Designing a minibinder against chemotaxis protein CheW

The target was CheW from Chloroflexales: MSNTEATTSDIIVTFRIGRQYYALPLDAVSQVVRLPDLTDIAGATATLAGMLNLRGTFLPVIDGHALMGVTSGYALDSSILVIALDGAPALGLLADEVDAVEQIPATGISELINSAPFVSGIMRDSERSVILLDPRILHMSIADSR

The starting minibinder was: SDEEIMRELEELLRENTDFSFDKIKEFFEKNKDKLDEELGKRLVKKIQNHYFFIRKGEGLKDLYKFFKKVIKFVDELLAEKQ

The predicted pose of the binder on its target:
Amino acid sequence: MSNTEATTSDIIVTFRIGRQYYALPLDAVSQVVRLPDLTDIAGATATLAGMLNLRGTFLPVIDGHALMGVTSGYALDSSILVIALDGAPALGLLADEVDAVEQIPATGISELINSAPFVSGIMRDSERSVILLDPRILHMSIADSR
Amino acid sequence: SDEEIMRELEELLRENTDFSFDKIKEFFEKNKDKLDEELGKRLVKKIQNHYFFIRKGEGLKDLYKFFKKVIKFVDELLAEKQ
């Protein structure tokens, strides 16, 4: 069975943390929530923005700035990308801006040497580079850091 | 020209807030002779971003399924031209 046209890696959502653009597979993102529409983030730590109450389910939310070592100020309109694993919301990722939806370019994904375990690669087009994140490894990094 | 086709799509999208795969198919069929892989990707990207942002981050599972249908249809149209 050919899954190349319908695979999870075909379509990505891009977003910005600090000055760098990142991507997640679109089918790994179940919801995007803007911070002004969310009032219930509590329990922040050095690496977590807190816990998000999403219709009675509490999800850990990663602070994207802390994760990527960004020290600049926060964007006025931050967004949380709710990441689903195995069909269920598992964590959120706080980013400065959700940018676009696009298909992975024909040049594909290149390896990014000496990157964090949750980085699956890098994509480049004529205008910018985009770092692709592995949602499952990202989730594992939260659980192990306890 | 590619620019005229892009503007035609923009008009179609502004006039149609509902998911309408039939209208998307009609648009691509009308412009089939001028499609190539590069233009097809540009048009699909415009469609994807239109619906992604108008939905304000909700209904992403349905959007993903819709986008896969559009991509498959365009890929099939391009294959027919060969």

All structures and effects on binding described here came from computation, not from measurement.

The first mutant, F52Y+G57S, was predicted to be very harmful to binding. In the starting binder, F52 on helix 3 lay against target V98 and V101, and G57 in the following loop shared a backbone hydrogen bond with target V32. The mutant could not be placed reliably on CheW. A hydroxyl may have been unwelcome among the valines, or the loop may have needed glycine's flexibility. The starting sequence remained the working design.

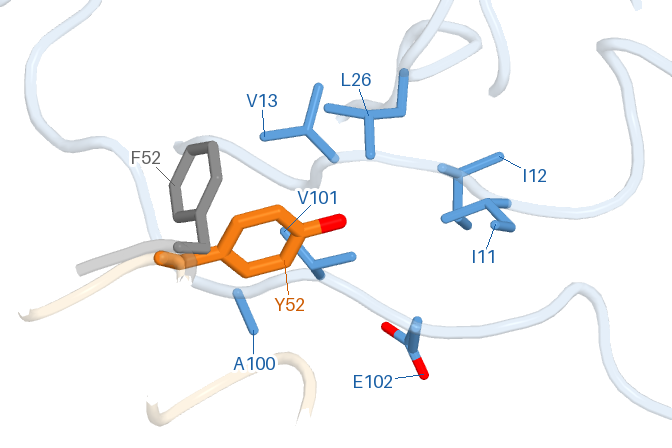
F52Y laid onto the earlier pose near target V13, L26 and V101, with the old side chain gray, the new one orange and target residues blue. Dashes in these pictures mark polar contacts in a single prediction; some don't hold up in repeat predictions, and the text doesn't count them.

Set against the working design, K61T was superior in predicted binding. Neither lysine nor threonine at this helix 4 position kept any contact with CheW, so the effect was presumably indirect. The backbone hydrogen bond to target V32 passed from binder G57 to K56, which also settled against that valine, and binder L60 gained a backbone hydrogen bond with target S30. K61T was carried forward.

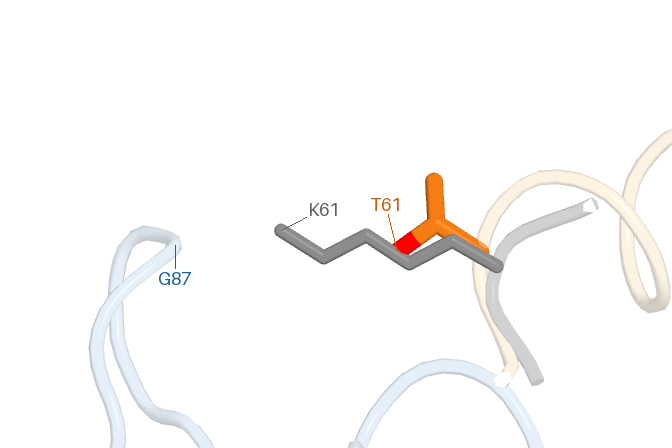
K61T on the binder, shown with target G87.

K56L+Y64F behaved in the model as a severely compromised binder. Leucine still rested on target V32 but lost the backbone hydrogen bond, while phenylalanine kept tyrosine's contacts with target I11, L26 and D27. Binder F53 also came away from target D99. The missing bond may have contributed, but these modest changes did not readily explain so large a drop.

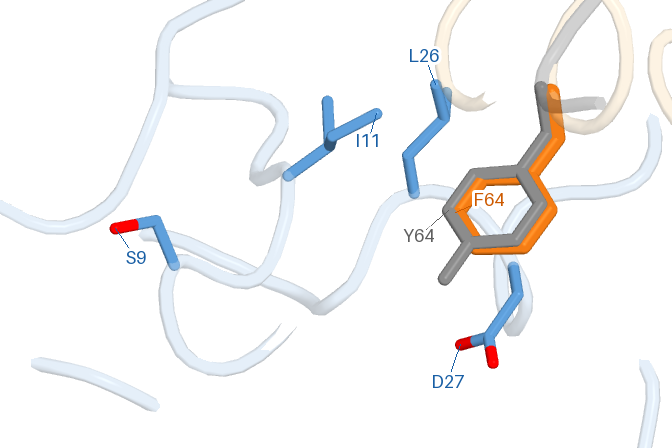
Y64F beside target I11, L26 and D27.

According to the model, K56Y+Y64R probably lowered affinity. Tyrosine at 56 preserved both the packing and the backbone bond with target V32. Arginine at 64 formed a salt bridge with target D27 and a hydrogen bond to the backbone of target V29, and binder K68 also paired with D27. Both 64 and 68, however, left target I11. The new polar contacts may not have repaid the uncovering of that hydrophobic side chain, although the swap at 56 could also have mattered.

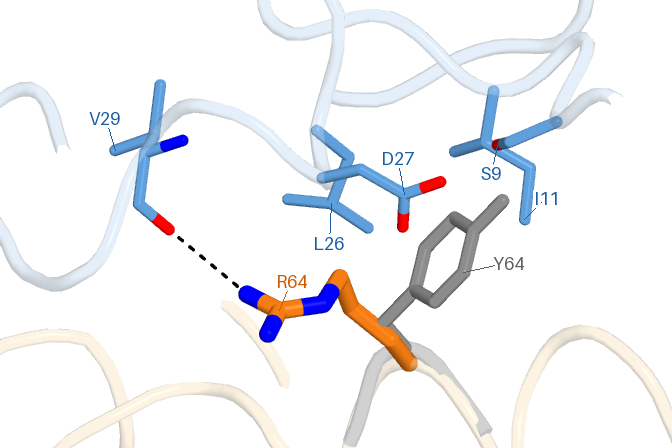
Y64R with target I11, L26, D27 and V29.

Compared with the working design, D75E produced equivalent predicted binding. The aspartate on helix 4 had no lasting partner on CheW, and glutamate, one methylene longer, only grazed target T8. The working design still carried K61T alone.

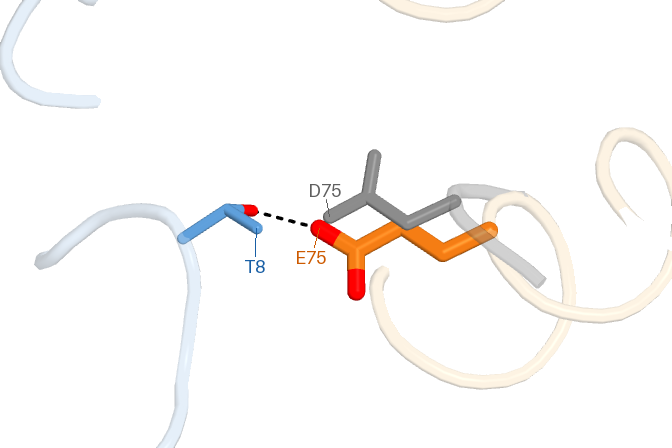
D75E near target T8.

For binding to CheW, K56L+F67I was computed to be harmful. This time leucine kept both interactions with target V32. At 67, phenylalanine had lain against target L26, whereas isoleucine met target I11. Binder L63 picked up L26 and binder Q48 gained a hydrogen bond to the backbone of target V101, but binder F53 lost target V98 and D99. Poorer aromatic packing was a plausible cause, though neither swap could be blamed separately.

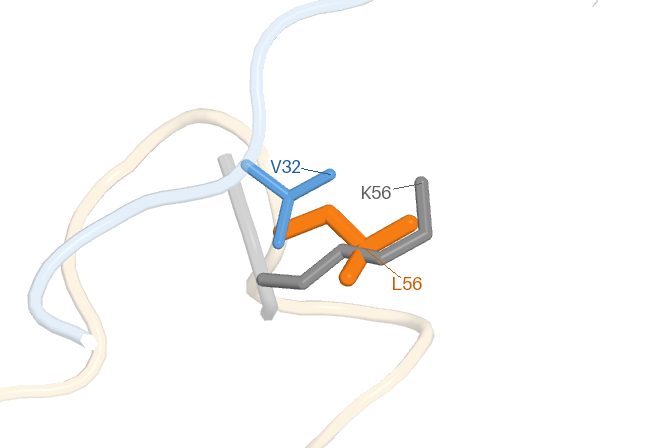
K56L next to target V32.

The V44L+Q48V mutant came out inferior to the working design in predicted binding. Locally little changed: residue 44 still brushed target Q103, and residue 48 still sat on target V101. Further along helix 3, however, F52 lost target V13 and L26, and F53 lost target V98. A backbone bond from binder G57 to target V32 and a contact from binder F67 to target I11 apparently did not compensate. Valine is short, β-branched and a mediocre helix former, and at 48 it may have altered how the helix seated its rings.

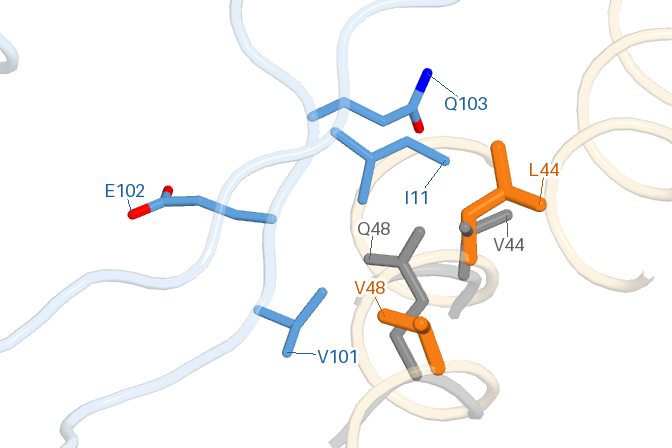
V44L and Q48V with target I11, V101, E102 and Q103.

F52A+Y64N was modelled as a much poorer binder, with no dependable placement on the target. In the working design, F52 reached target V13, L26, V98 and V101, and Y64 covered target I11, L26 and D27. Alanine and asparagine are far too small to stand in for those rings, so the mutant probably gave up much of its buried hydrophobic surface on both helices at once.

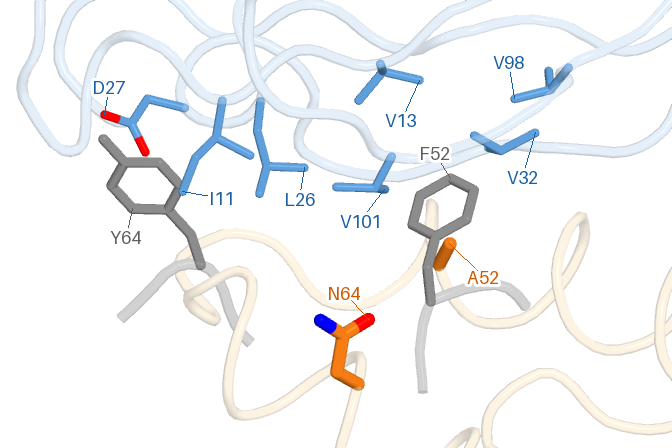
F52A and Y64N facing target I11, V13, L26, D27, V98 and V101.

The calculations indicated that K41R+K56M probably boosted affinity. Lysine at 41 had made no persistent contact, whereas arginine lightly touched target Q103, I104 and A106. Methionine at 56 retained the packing and backbone bond with target V32, while binder K68 slipped off target I11. Methionine, unbranched like lysine but uncharged, may have suited the valine, and arginine offered extra reach, but their contributions could not be separated. Both joined K61T in the working design.

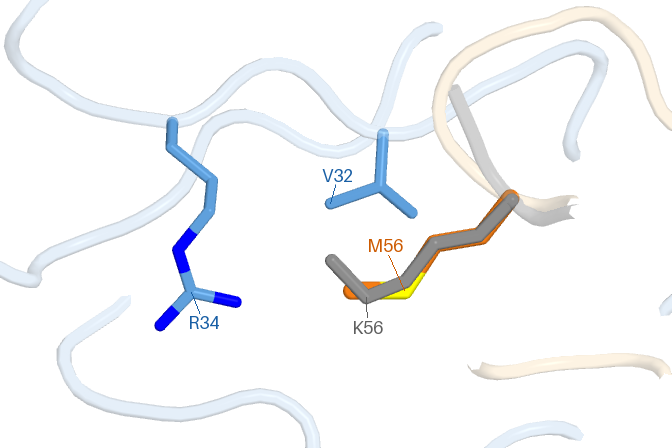
K56M with target V32 and R34.

Adding Q48M+R55H produced tighter predicted binding. Glutamine at 48 had leaned only on target V101, while methionine spanned target I11, V101 and E102. Position 55 had no stable contact as either arginine or histidine. A flexible, nonpolar chain lying between an isoleucine and a valine was the likelier explanation, though Q48M was not tested alone. Both swaps were kept.

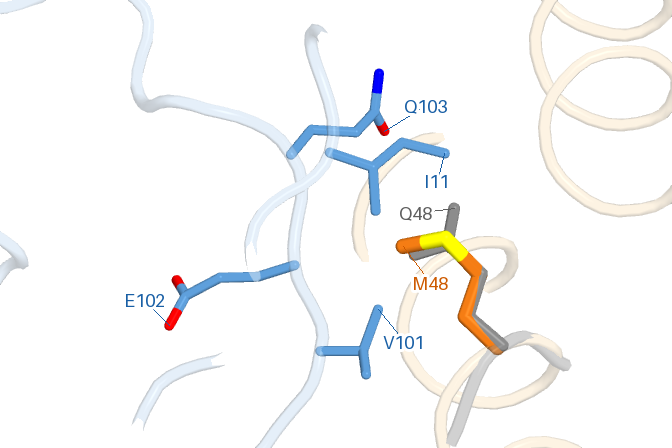
Q48M among target I11, V101, E102 and Q103.

R41E+F52I was detrimental to modelled binding. By now R41 rested on target Q103 and hydrogen-bonded to the backbone of target I104, and glutamate did neither. Isoleucine at 52 kept target V101 but gave up V13, L26 and V98, and binder K45 lost target E102. The smaller, branched side chain seemed unable to fill the hydrophobic patch as the ring had, although the charge reversal at 41 may have added to the cost.

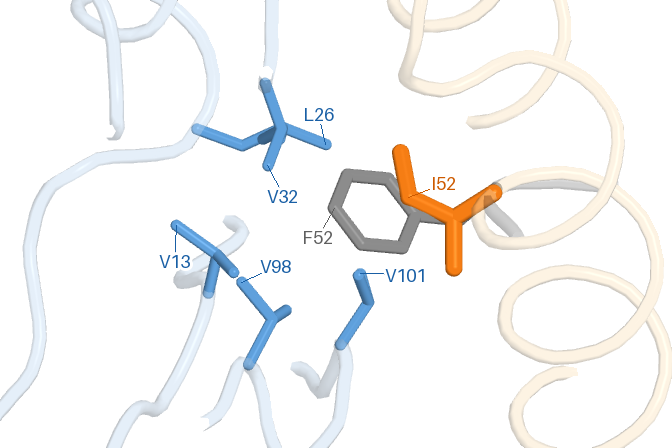
F52I with target V13, L26, V32, V98 and V101.

D75E, tried again on the current working design, was indistinguishable from it in predicted binding. Where aspartate had no regular partner, glutamate skimmed target T7, T8, S9 and Q103. Such glancing contacts with polar residues probably offered little over contact with water, and the swap was not kept.

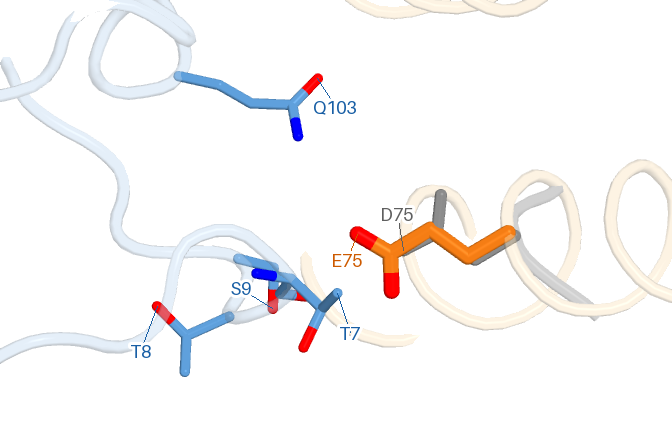
D75E near target T7, T8, S9 and Q103.

Y64F+K72R behaved in the model as the working design's equal and was not adopted. Phenylalanine covered target I11, L26 and D27 just as tyrosine had, and neither residue at 72 engaged CheW. The hydroxyl at 64 therefore looked dispensable here. In hindsight this cast suspicion on the leucine in K56L+Y64F, though that mutant had a different background.

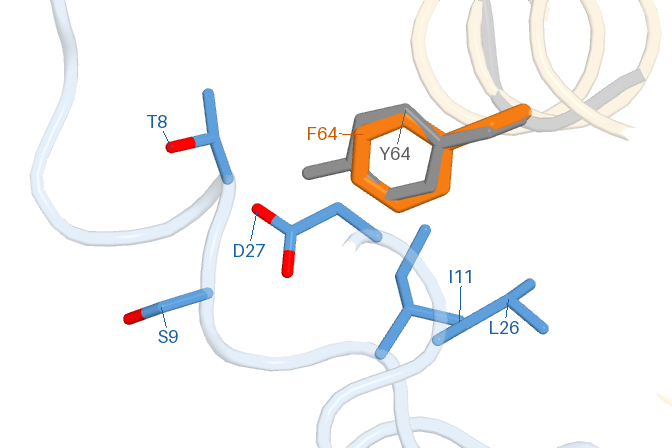
Y64F with target T8, S9, I11, L26 and D27.

By the model's account, K45G+K72N probably did not alter affinity. Glycine removed the contact between binder K45 and target E102, and position 72 again had no partner. That contact seemed to be worth little, since even glycine, usually costly in a helix, was tolerated. The working design stayed as it was.

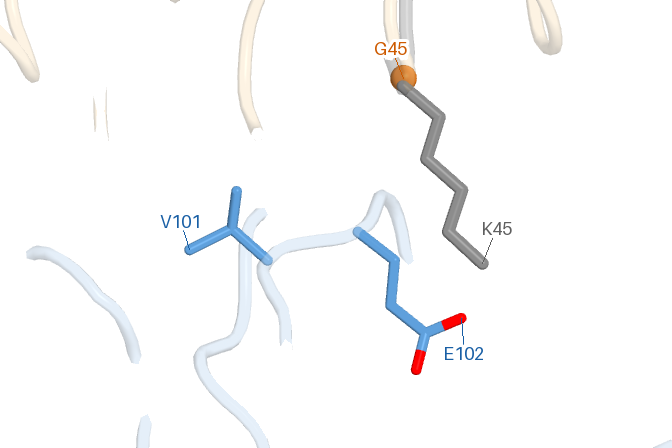
K45G beside target V101 and E102.

R41A+V44K gave computed binding on a par with the working design. Alanine lost arginine's hold on target Q103 and the I104 backbone. Lysine at 44, however, hydrogen-bonded to Q103, which valine had only brushed, and binder Y64 gained a bond to the backbone of target T8. Either the new polar contacts replaced the old ones, or R41 had contributed little. Neither swap was retained.

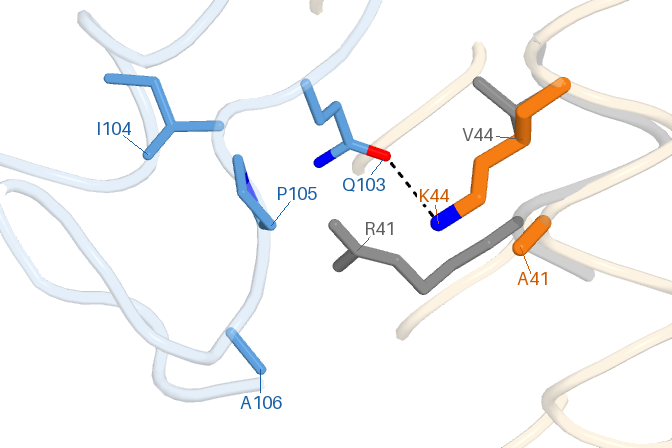
R41A and V44K with target Q103, I104, P105 and A106.

L60Y+K68A was predicted to harm binding. L60 had fitted against target V29, S30 and Q31, with a backbone hydrogen bond to S30, whereas tyrosine scarcely met S30. Alanine at 68 traded lysine's packing on target I11 for faint contacts with target A6, T8 and I11. Binder M56 took up contacts with target V29 through Q31, apparently without making good the loss. The ring at 60 may have been too bulky to let the backbones pair, though the truncation at 68 could have shared the blame.

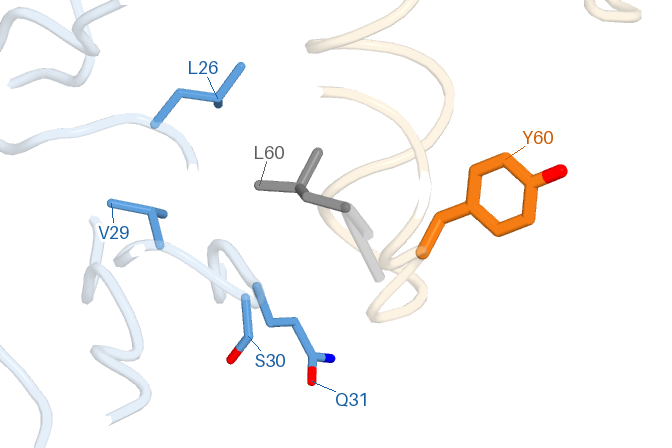
L60Y near target L26, V29, S30 and Q31.

The best design overall was K41R+Q48M+R55H+K56M+K61T, which had a confidently modelled interface and was predicted to bind far better than the start. Its sequence was: SDEEIMRELEELLRENTDFSFDKIKEFFEKNKDKLDEELGRRLVKKIMNHYFFIHMGEGLTDLYKFFKKVIKFVDELLAEKQ

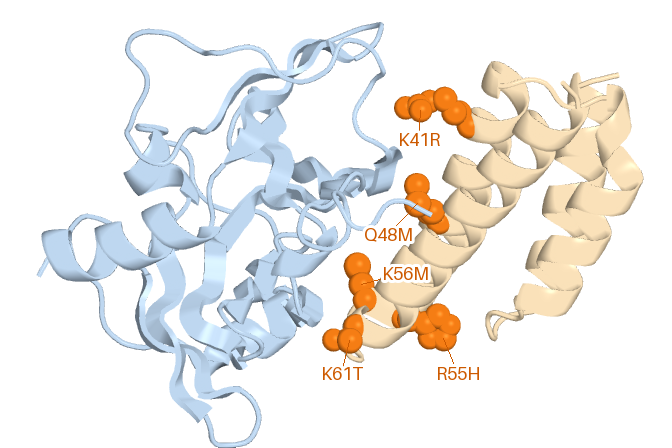
The final complex, with CheW pale blue, the binder pale orange and side chains that differ from the start as orange spheres.

Taken together, the predictions favored a hydrophobic center supplied by binder helices 3 and 4. On helix 3, that meant phenylalanine at 52 against target V13, L26, V98 and V101, flanked by F53 and by a flexible nonpolar residue such as methionine at 48. Binder N49, never varied, bonded to the target V101 backbone. On helix 4, they favored tyrosine or phenylalanine at 64 over target I11, L26 and D27, with F67 and I71 alongside. They also favored backbone pairing with the target strand from S30 to V32, seen with methionine at 56, leucine at 60 and, indirectly, threonine at 61, the only improvement traced to a single swap.

Peripheral binder positions 45, 72 and 75 tolerated the swaps tried, and extra salt bridges to target D27 did not ensure a gain. The swaps to avoid, with the caveat that each came paired with another, were tyrosine or smaller residues at 52, arginine or asparagine at 64, valine at 48, leucine at 56, serine at 57, tyrosine at 60 and isoleucine at 67.